# A minibinder against the helical face of a winged helix-turn-helix domain

A tryptophan presents its broad indole ring on the first helix of the target, a bacterial winged helix-turn-helix domain-containing protein. Nearby lie a second tryptophan and two glycines, whose lack of side chains leaves the helix backbone open to a partner. An 87-residue minibinder was altered against this surface, and each new design was compared with the current lead, the best design up to that point. All structures were modeled rather than measured, so every effect on binding should be read as a prediction.

Target sequence: MLTHIGITAGEIWQYLDQKESATLDELVRNIKKPRELVLMSLGWLSREGHVSVGDEHSNYVARLSSSSHA

Starting binder: MSNEERMLKIIDSAIEFLRNNPEFVRETGALGYMEKMKEYLRNKEFDELRNLAYEFAENLEEKDGAAAIKNRGKFDIIYGRILALLQ

At the start, the binder's fifth helix supplied most of the interface. Its Asp76 lay against target Gly6 and Ile7, its Tyr79 and Leu83 also met Ile7, and its Ile77 rested on Trp13 and Trp44. Farther along, binder Arg81, Ala84 and Leu85 gathered around target Gln14. Salt bridges joined binder Arg6 to target Asp17 and binder Lys74 to target Glu48.

## Along the binder's fifth helix

Glutamine in place of the binder's Asp76 was predicted to be neutral for binding. The aspartate had sat against target Gly6 and Ile7, whereas the longer, uncharged glutamine only grazed Leu2, Gly6 and Trp44. The Lys74 salt bridge to target Glu48 also disappeared. A negative charge thus seemed dispensable at this position, and the starting design remained the current lead.

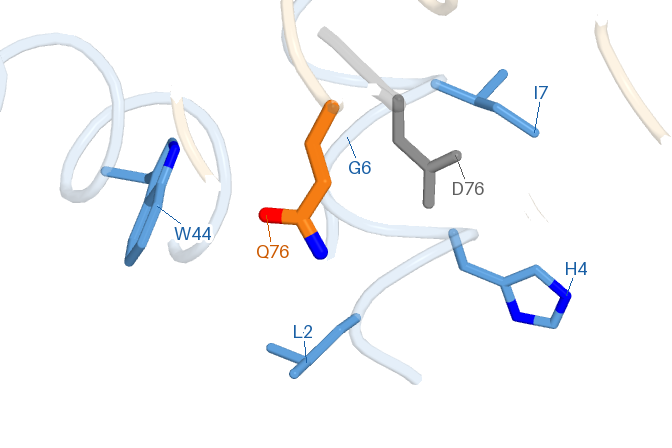
Glutamine in place of Asp76 near target Leu2, His4, Gly6, Ile7 and Trp44, with the old side chain in gray, the new one in orange and target residues in blue. Throughout, dashed lines are the polar contacts of just the one model drawn; the text counts only contacts that most of the models share.

The binder bearing leucine in place of Ala84, two turns along the same helix, outperformed the current lead in predicted binding. Alanine had touched target Glu11 and Gln14; leucine kept those neighbors and reached Tyr15 as well. Binder Ile77 also settled against target Gly10, although the salt bridges from Arg6 and Lys74 were absent and Asp76 lost touch with Ile7. Covering an aromatic ring and the carbon stems of polar side chains probably mattered more than those ion pairs, which must compete with water. Leu84 was carried forward.

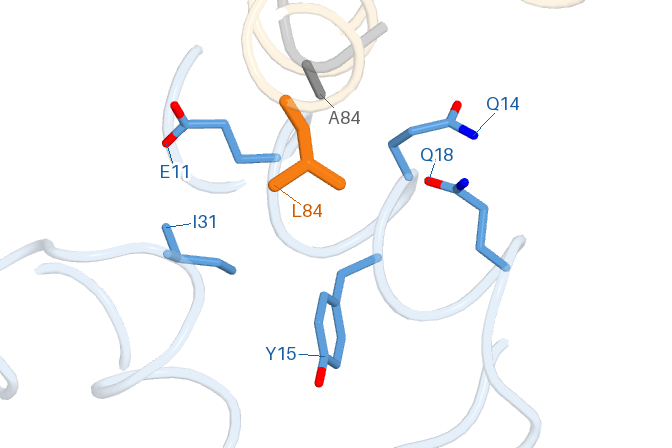
Leucine in place of Ala84, with target Glu11, Gln14, Tyr15, Gln18 and Ile31.

With leucine in place of Ile15 and tryptophan in place of Asp76, the binder's predicted hold on the target was far looser than that of the current lead. Ile15, in the binder's first helix, had made no lasting contact with the target, while Asp76 had lain against target Thr3 and Gly6. The new design could not be placed reliably on the target, and this result alone could not apportion blame between the changes. Neither was kept.

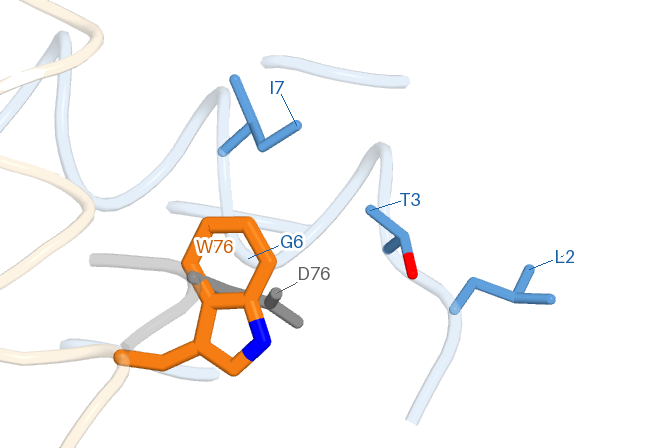
Tryptophan in place of Asp76, laid onto the earlier design's pose beside target Leu2, Thr3, Gly6 and Ile7.

Tryptophan in place of Asp76, on its own, was a large predicted loss for binding. Again no dependable complex emerged, so the tryptophan was enough to produce such a loss without the change at position 15. A side chain facing target Thr3 and Gly6 sits close to the helix backbone, and a rigid indole may have been too bulky there. Asp76 stayed.

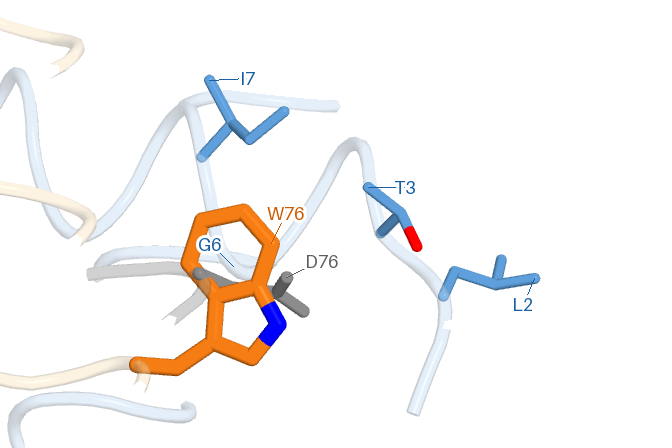
The single change from Asp76 to tryptophan, superimposed on the earlier design's pose with target Leu2, Thr3, Gly6 and Ile7.

The design with glutamate in place of the binder's Arg81 was predicted to underperform the current lead by a wide margin. Arginine had stretched across target Gly10, Trp13 and Gln14 and formed a hydrogen bond with Gln14. With glutamate, the binder's position became uncertain. The shorter side chain could presumably neither cover the same surface nor donate that bond, and it would have brought negative charge near target Asp17. Arg81 was retained.

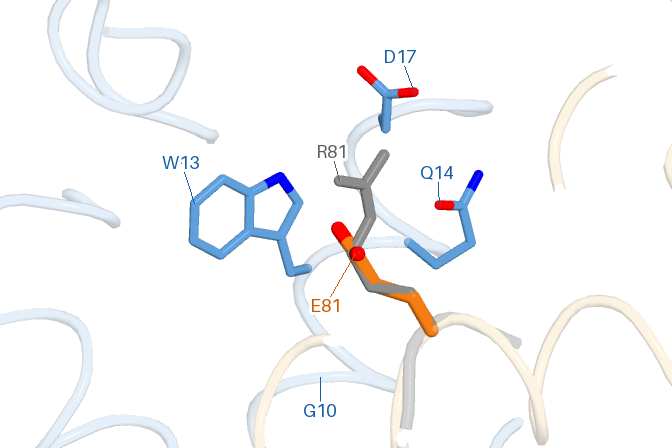
Glutamate in place of Arg81, laid onto the earlier design's pose with target Gly10, Trp13, Gln14 and Asp17.

## Around the target's Thr3 and Ile7

Judged against the current lead, the design with valine in place of Ala57 had a firmer predicted hold. This residue, in the binder's fourth helix, only brushed target Thr3 and Ile7 both before and after the change. Elsewhere, binder Arg6 regained its salt bridge to target Asp17, while Leu84 lost contact with Glu11. The local contacts did not explain the gain, though a larger nonpolar group may have filled space between the helices. Val57 passed into the current lead.

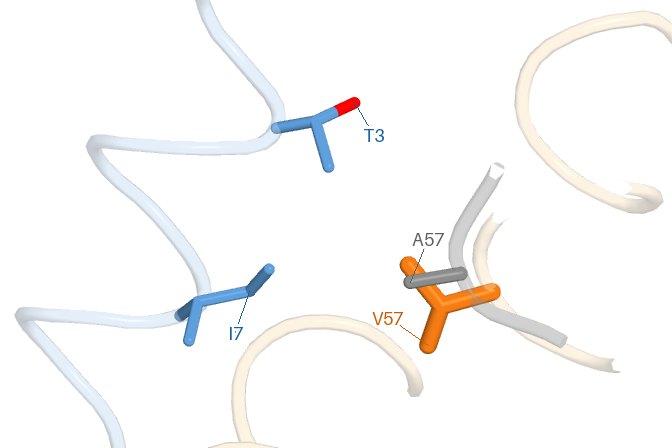
Valine in place of Ala57, with target Thr3 and Ile7.

Leucine in place of Val57, together with glutamate in place of Asp76, was a predicted gain for binding. Leu57 fitted against target Ile7, which valine had only skimmed. Glu76 kept the contacts with target Thr3 and Gly6 and added a hydrogen bond to Thr3. Binder Arg6 met target Gln18 and Leu84 returned to Glu11, while Tyr79 left Ile7. Each new side chain was longer by one carbon and plausibly closed a small gap, but their contributions could not be separated here. Both were carried forward.

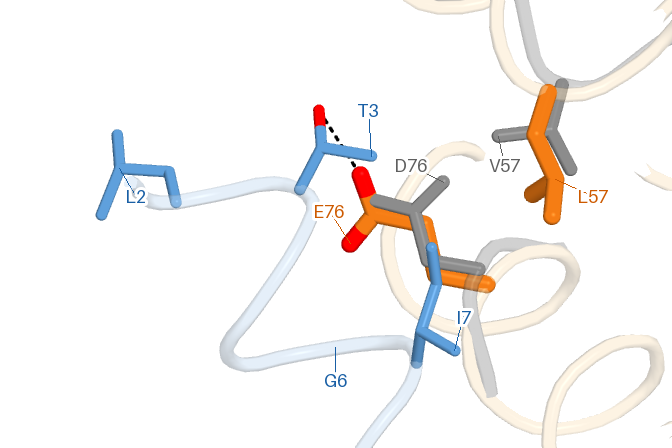
Glutamate in place of Asp76 and leucine in place of Val57, with target Leu2, Thr3, Gly6 and Ile7.

The binder bearing alanine in place of Leu57 fell behind the current lead in predicted binding. Close packing against target Ile7 gave way to glancing contact with Thr3 and Ile7, and binder Arg6 left target Gln18. A new hydrogen bond from binder Glu61 to target Thr3 did not make up the difference. Because Glu76 was unchanged, this design showed that leucine had value of its own over alanine, probably by burying the nonpolar side chain of Ile7. Leu57 stayed.

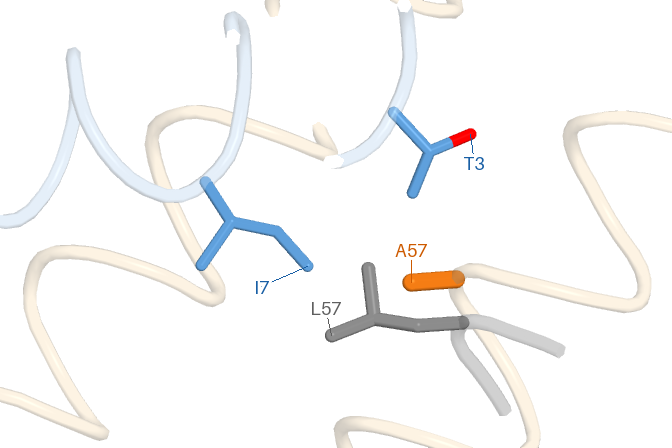
Alanine in place of Leu57, with target Thr3 and Ile7.

## The ends and middle of the fifth helix

With tyrosine in place of Asn71, the modeled hold on the target was neither firmer nor looser than that of the current lead. Neither side chain, early in the binder's fifth helix, stayed in touch with the target, so the added ring had no evident partner. A salt bridge appeared between binder Arg81 and target Asp17 without improving the outcome. The change was not adopted.

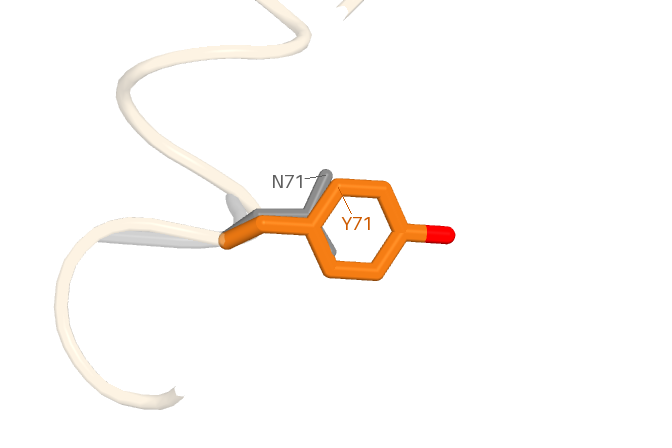
Tyrosine in place of Asn71, with no target residue close enough to be drawn.

Tryptophan in place of Gln87 was a severe predicted loss for binding. The glutamine, the binder's terminal residue just past the fifth helix, had only lightly touched target Glu11, Asn30 and Ile31. With tryptophan, no trustworthy arrangement of the two proteins was found. Crowding was a possible cause, but such faint contacts hardly accounted for so large an effect. Gln87 was kept.

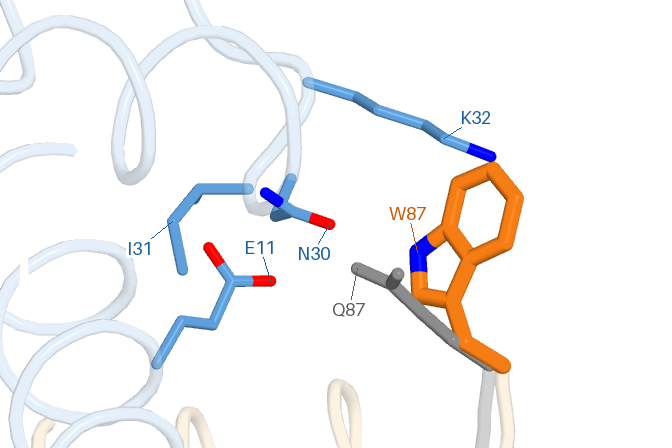
Tryptophan in place of Gln87, laid onto the earlier design's pose with target Glu11, Asn30, Ile31 and Lys32.

The binder bearing arginine in place of Glu76 was predicted to underperform the current lead. Arginine lay along target Leu2, Thr3 and Gly6 but lacked glutamate's hydrogen bond to Thr3, which bonded with binder Glu61 instead. The first turn of a helix offers free backbone NH groups and a partial positive charge, which may suit a carboxylate or a neutral amide better than a cation. Glu76 remained.

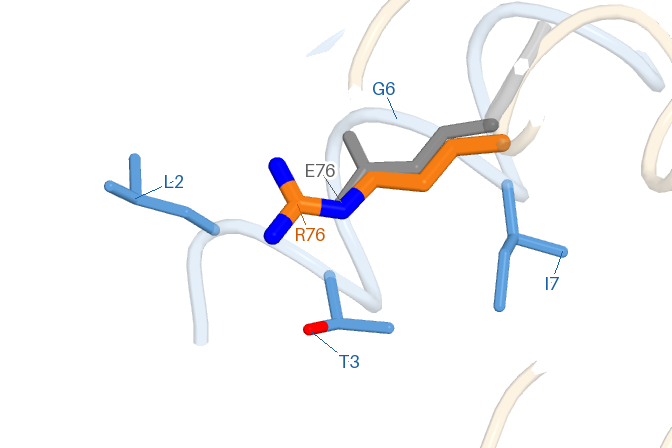
Arginine in place of Glu76, with target Leu2, Thr3, Gly6 and Ile7.

Judged against the current lead, tyrosine in place of Arg81 gave a far looser predicted hold. Where arginine had spanned target Gly10, Trp13 and Gln14, the tyrosine design yielded no convincing binding arrangement. Although tyrosine can stack with tryptophan and donate a hydrogen bond, its stiff ring probably could not follow arginine's path over the glycine. The change was discarded.

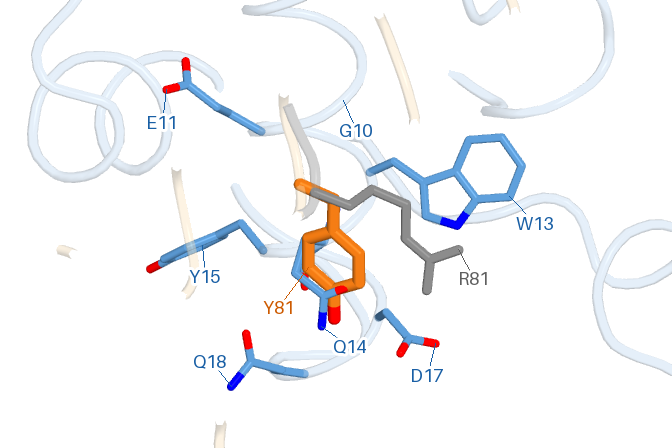
Tyrosine in place of Arg81, laid onto the earlier design's pose with target Gly10, Glu11, Trp13, Gln14, Tyr15, Asp17 and Gln18.

Lysine in place of Arg81 was a large predicted loss for binding. It preserved positive charge and flexibility, yet the complex could not be modeled with any assurance. Taken with glutamate and tyrosine, this suggested that the site needed more than charge or bulk. Arginine combines a long stem with a flat guanidinium group, suited to lying against target Trp13 while bonding to Gln14. Arg81 stayed in the current lead.

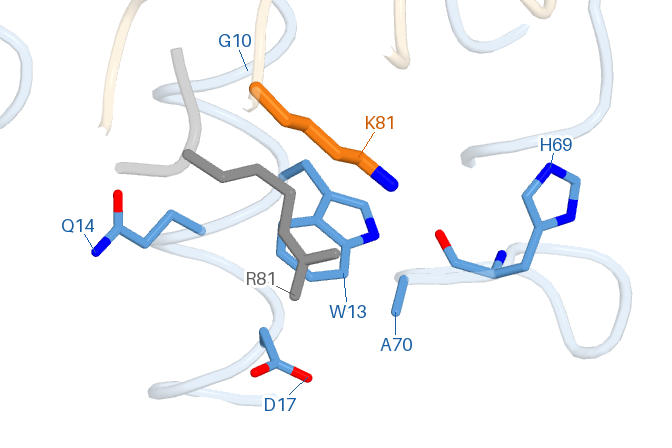
Lysine in place of Arg81, with target Gly10, Trp13, Gln14, Asp17, His69 and Ala70.

The binder bearing valine in place of Gln87 fell far short of the current lead in predicted binding. The light contacts with target Glu11, Asn30 and Ile31 gave way to a binder with no well-defined position. Since valine is small, crowding could not readily explain both changes at this residue. Both removed a flexible polar amide, which may have suited this polar rim, but the cause remained unclear. Gln87 was again retained.

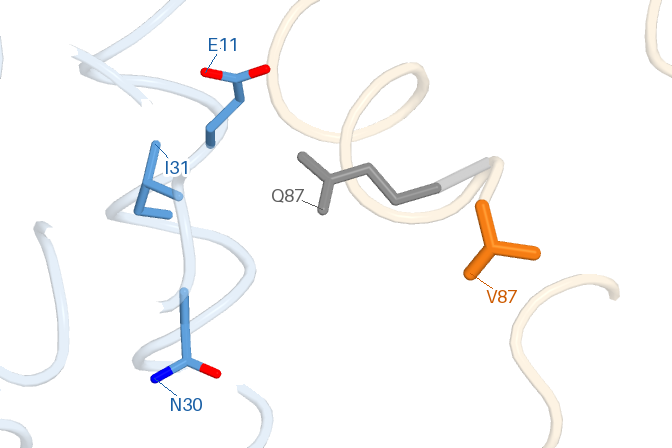
Valine in place of Gln87, laid onto the earlier design's pose with target Glu11, Asn30 and Ile31.

## The binder's first helix and position 76

With serine in place of Asn3, the binder's predicted grip was about the same as that of the current lead. The asparagine, near the start of the binder's first helix, had just reached target Gln18, and the shorter serine made no persistent contact. That fringe interaction apparently contributed little. The current lead was unchanged.

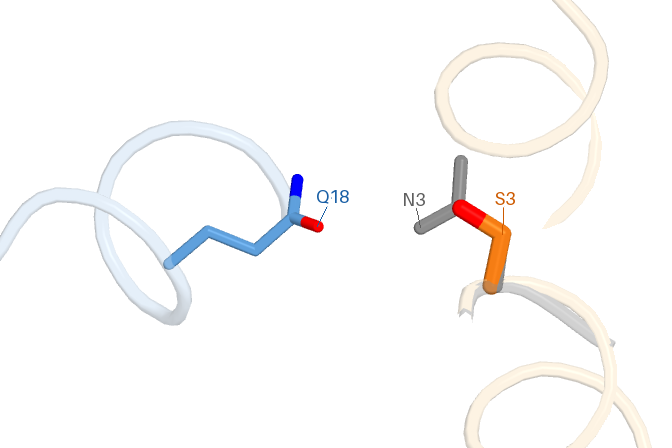
Serine in place of Asn3, with target Gln18.

Leucine in place of Ile15, combined with tryptophan in place of Glu76, was a heavy predicted loss for binding. Binder Ile15 had again been out of regular contact with the target, whereas Glu76 had bonded to target Thr3 and rested against Gly6. The design had no reliable placement. Tryptophan was the likelier cause, given its earlier effect alone, but leucine at position 15 was never tested separately. Neither change was adopted.

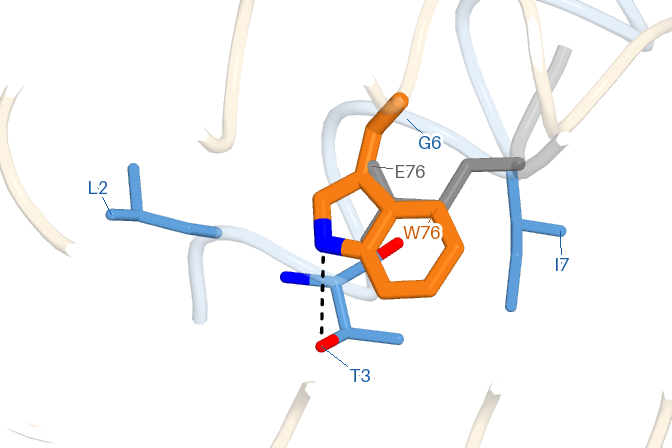
Tryptophan in place of Glu76, with target Leu2, Thr3, Gly6 and Ile7.

## The assembled interface

The best design overall carried leucine in place of Ala57, glutamate in place of Asp76 and leucine in place of Ala84. It was predicted to bind far better than the starting design, and its interface was modeled with confidence.

Final binder: MSNEERMLKIIDSAIEFLRNNPEFVRETGALGYMEKMKEYLRNKEFDELRNLAYEFLENLEEKDGAAAIKNRGKFEIIYGRILLLLQ

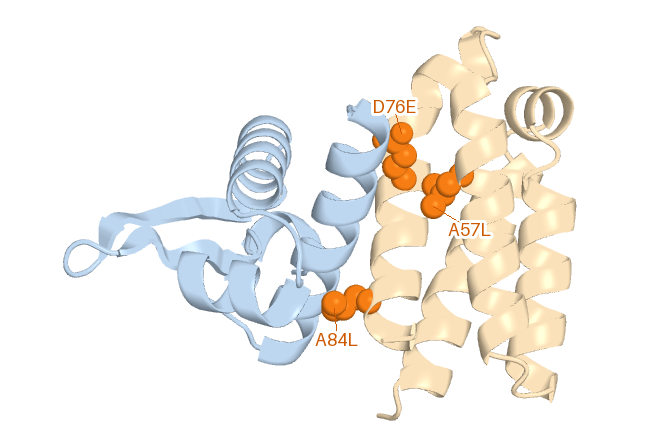
The whole final complex, with the target in pale blue, the binder in pale orange and the side chains that differ from the start as orange spheres.

The predictions favored a binder helix laid closely along the target's first helix, centered on an arginine at position 81 that covered target Gly10 and Trp13 and formed a hydrogen bond with Gln14. Binder Ile77 against target Gly10, Trp13 and Trp44, Leu85 against Gln14, and Arg6 against Gln18 accompanied it, though these positions were never varied. On either side, the models preferred leucine to alanine: at binder position 84, reaching target Tyr15, and at position 57, meeting target Ile7. Position 76 suited a modest polar side chain, with glutamate bonding to target Thr3 in the best design, although its advantage over aspartate was not isolated.

The predictions argued against tryptophan or arginine at position 76, against glutamate, tyrosine or even lysine at position 81, and against replacing the terminal glutamine with tryptophan or valine. The changes at peripheral positions 3 and 71 offered no advantage, and salt bridges came and went without tracking the outcome. What the models rewarded most consistently was a close fit by medium-sized nonpolar side chains on either side of the central arginine.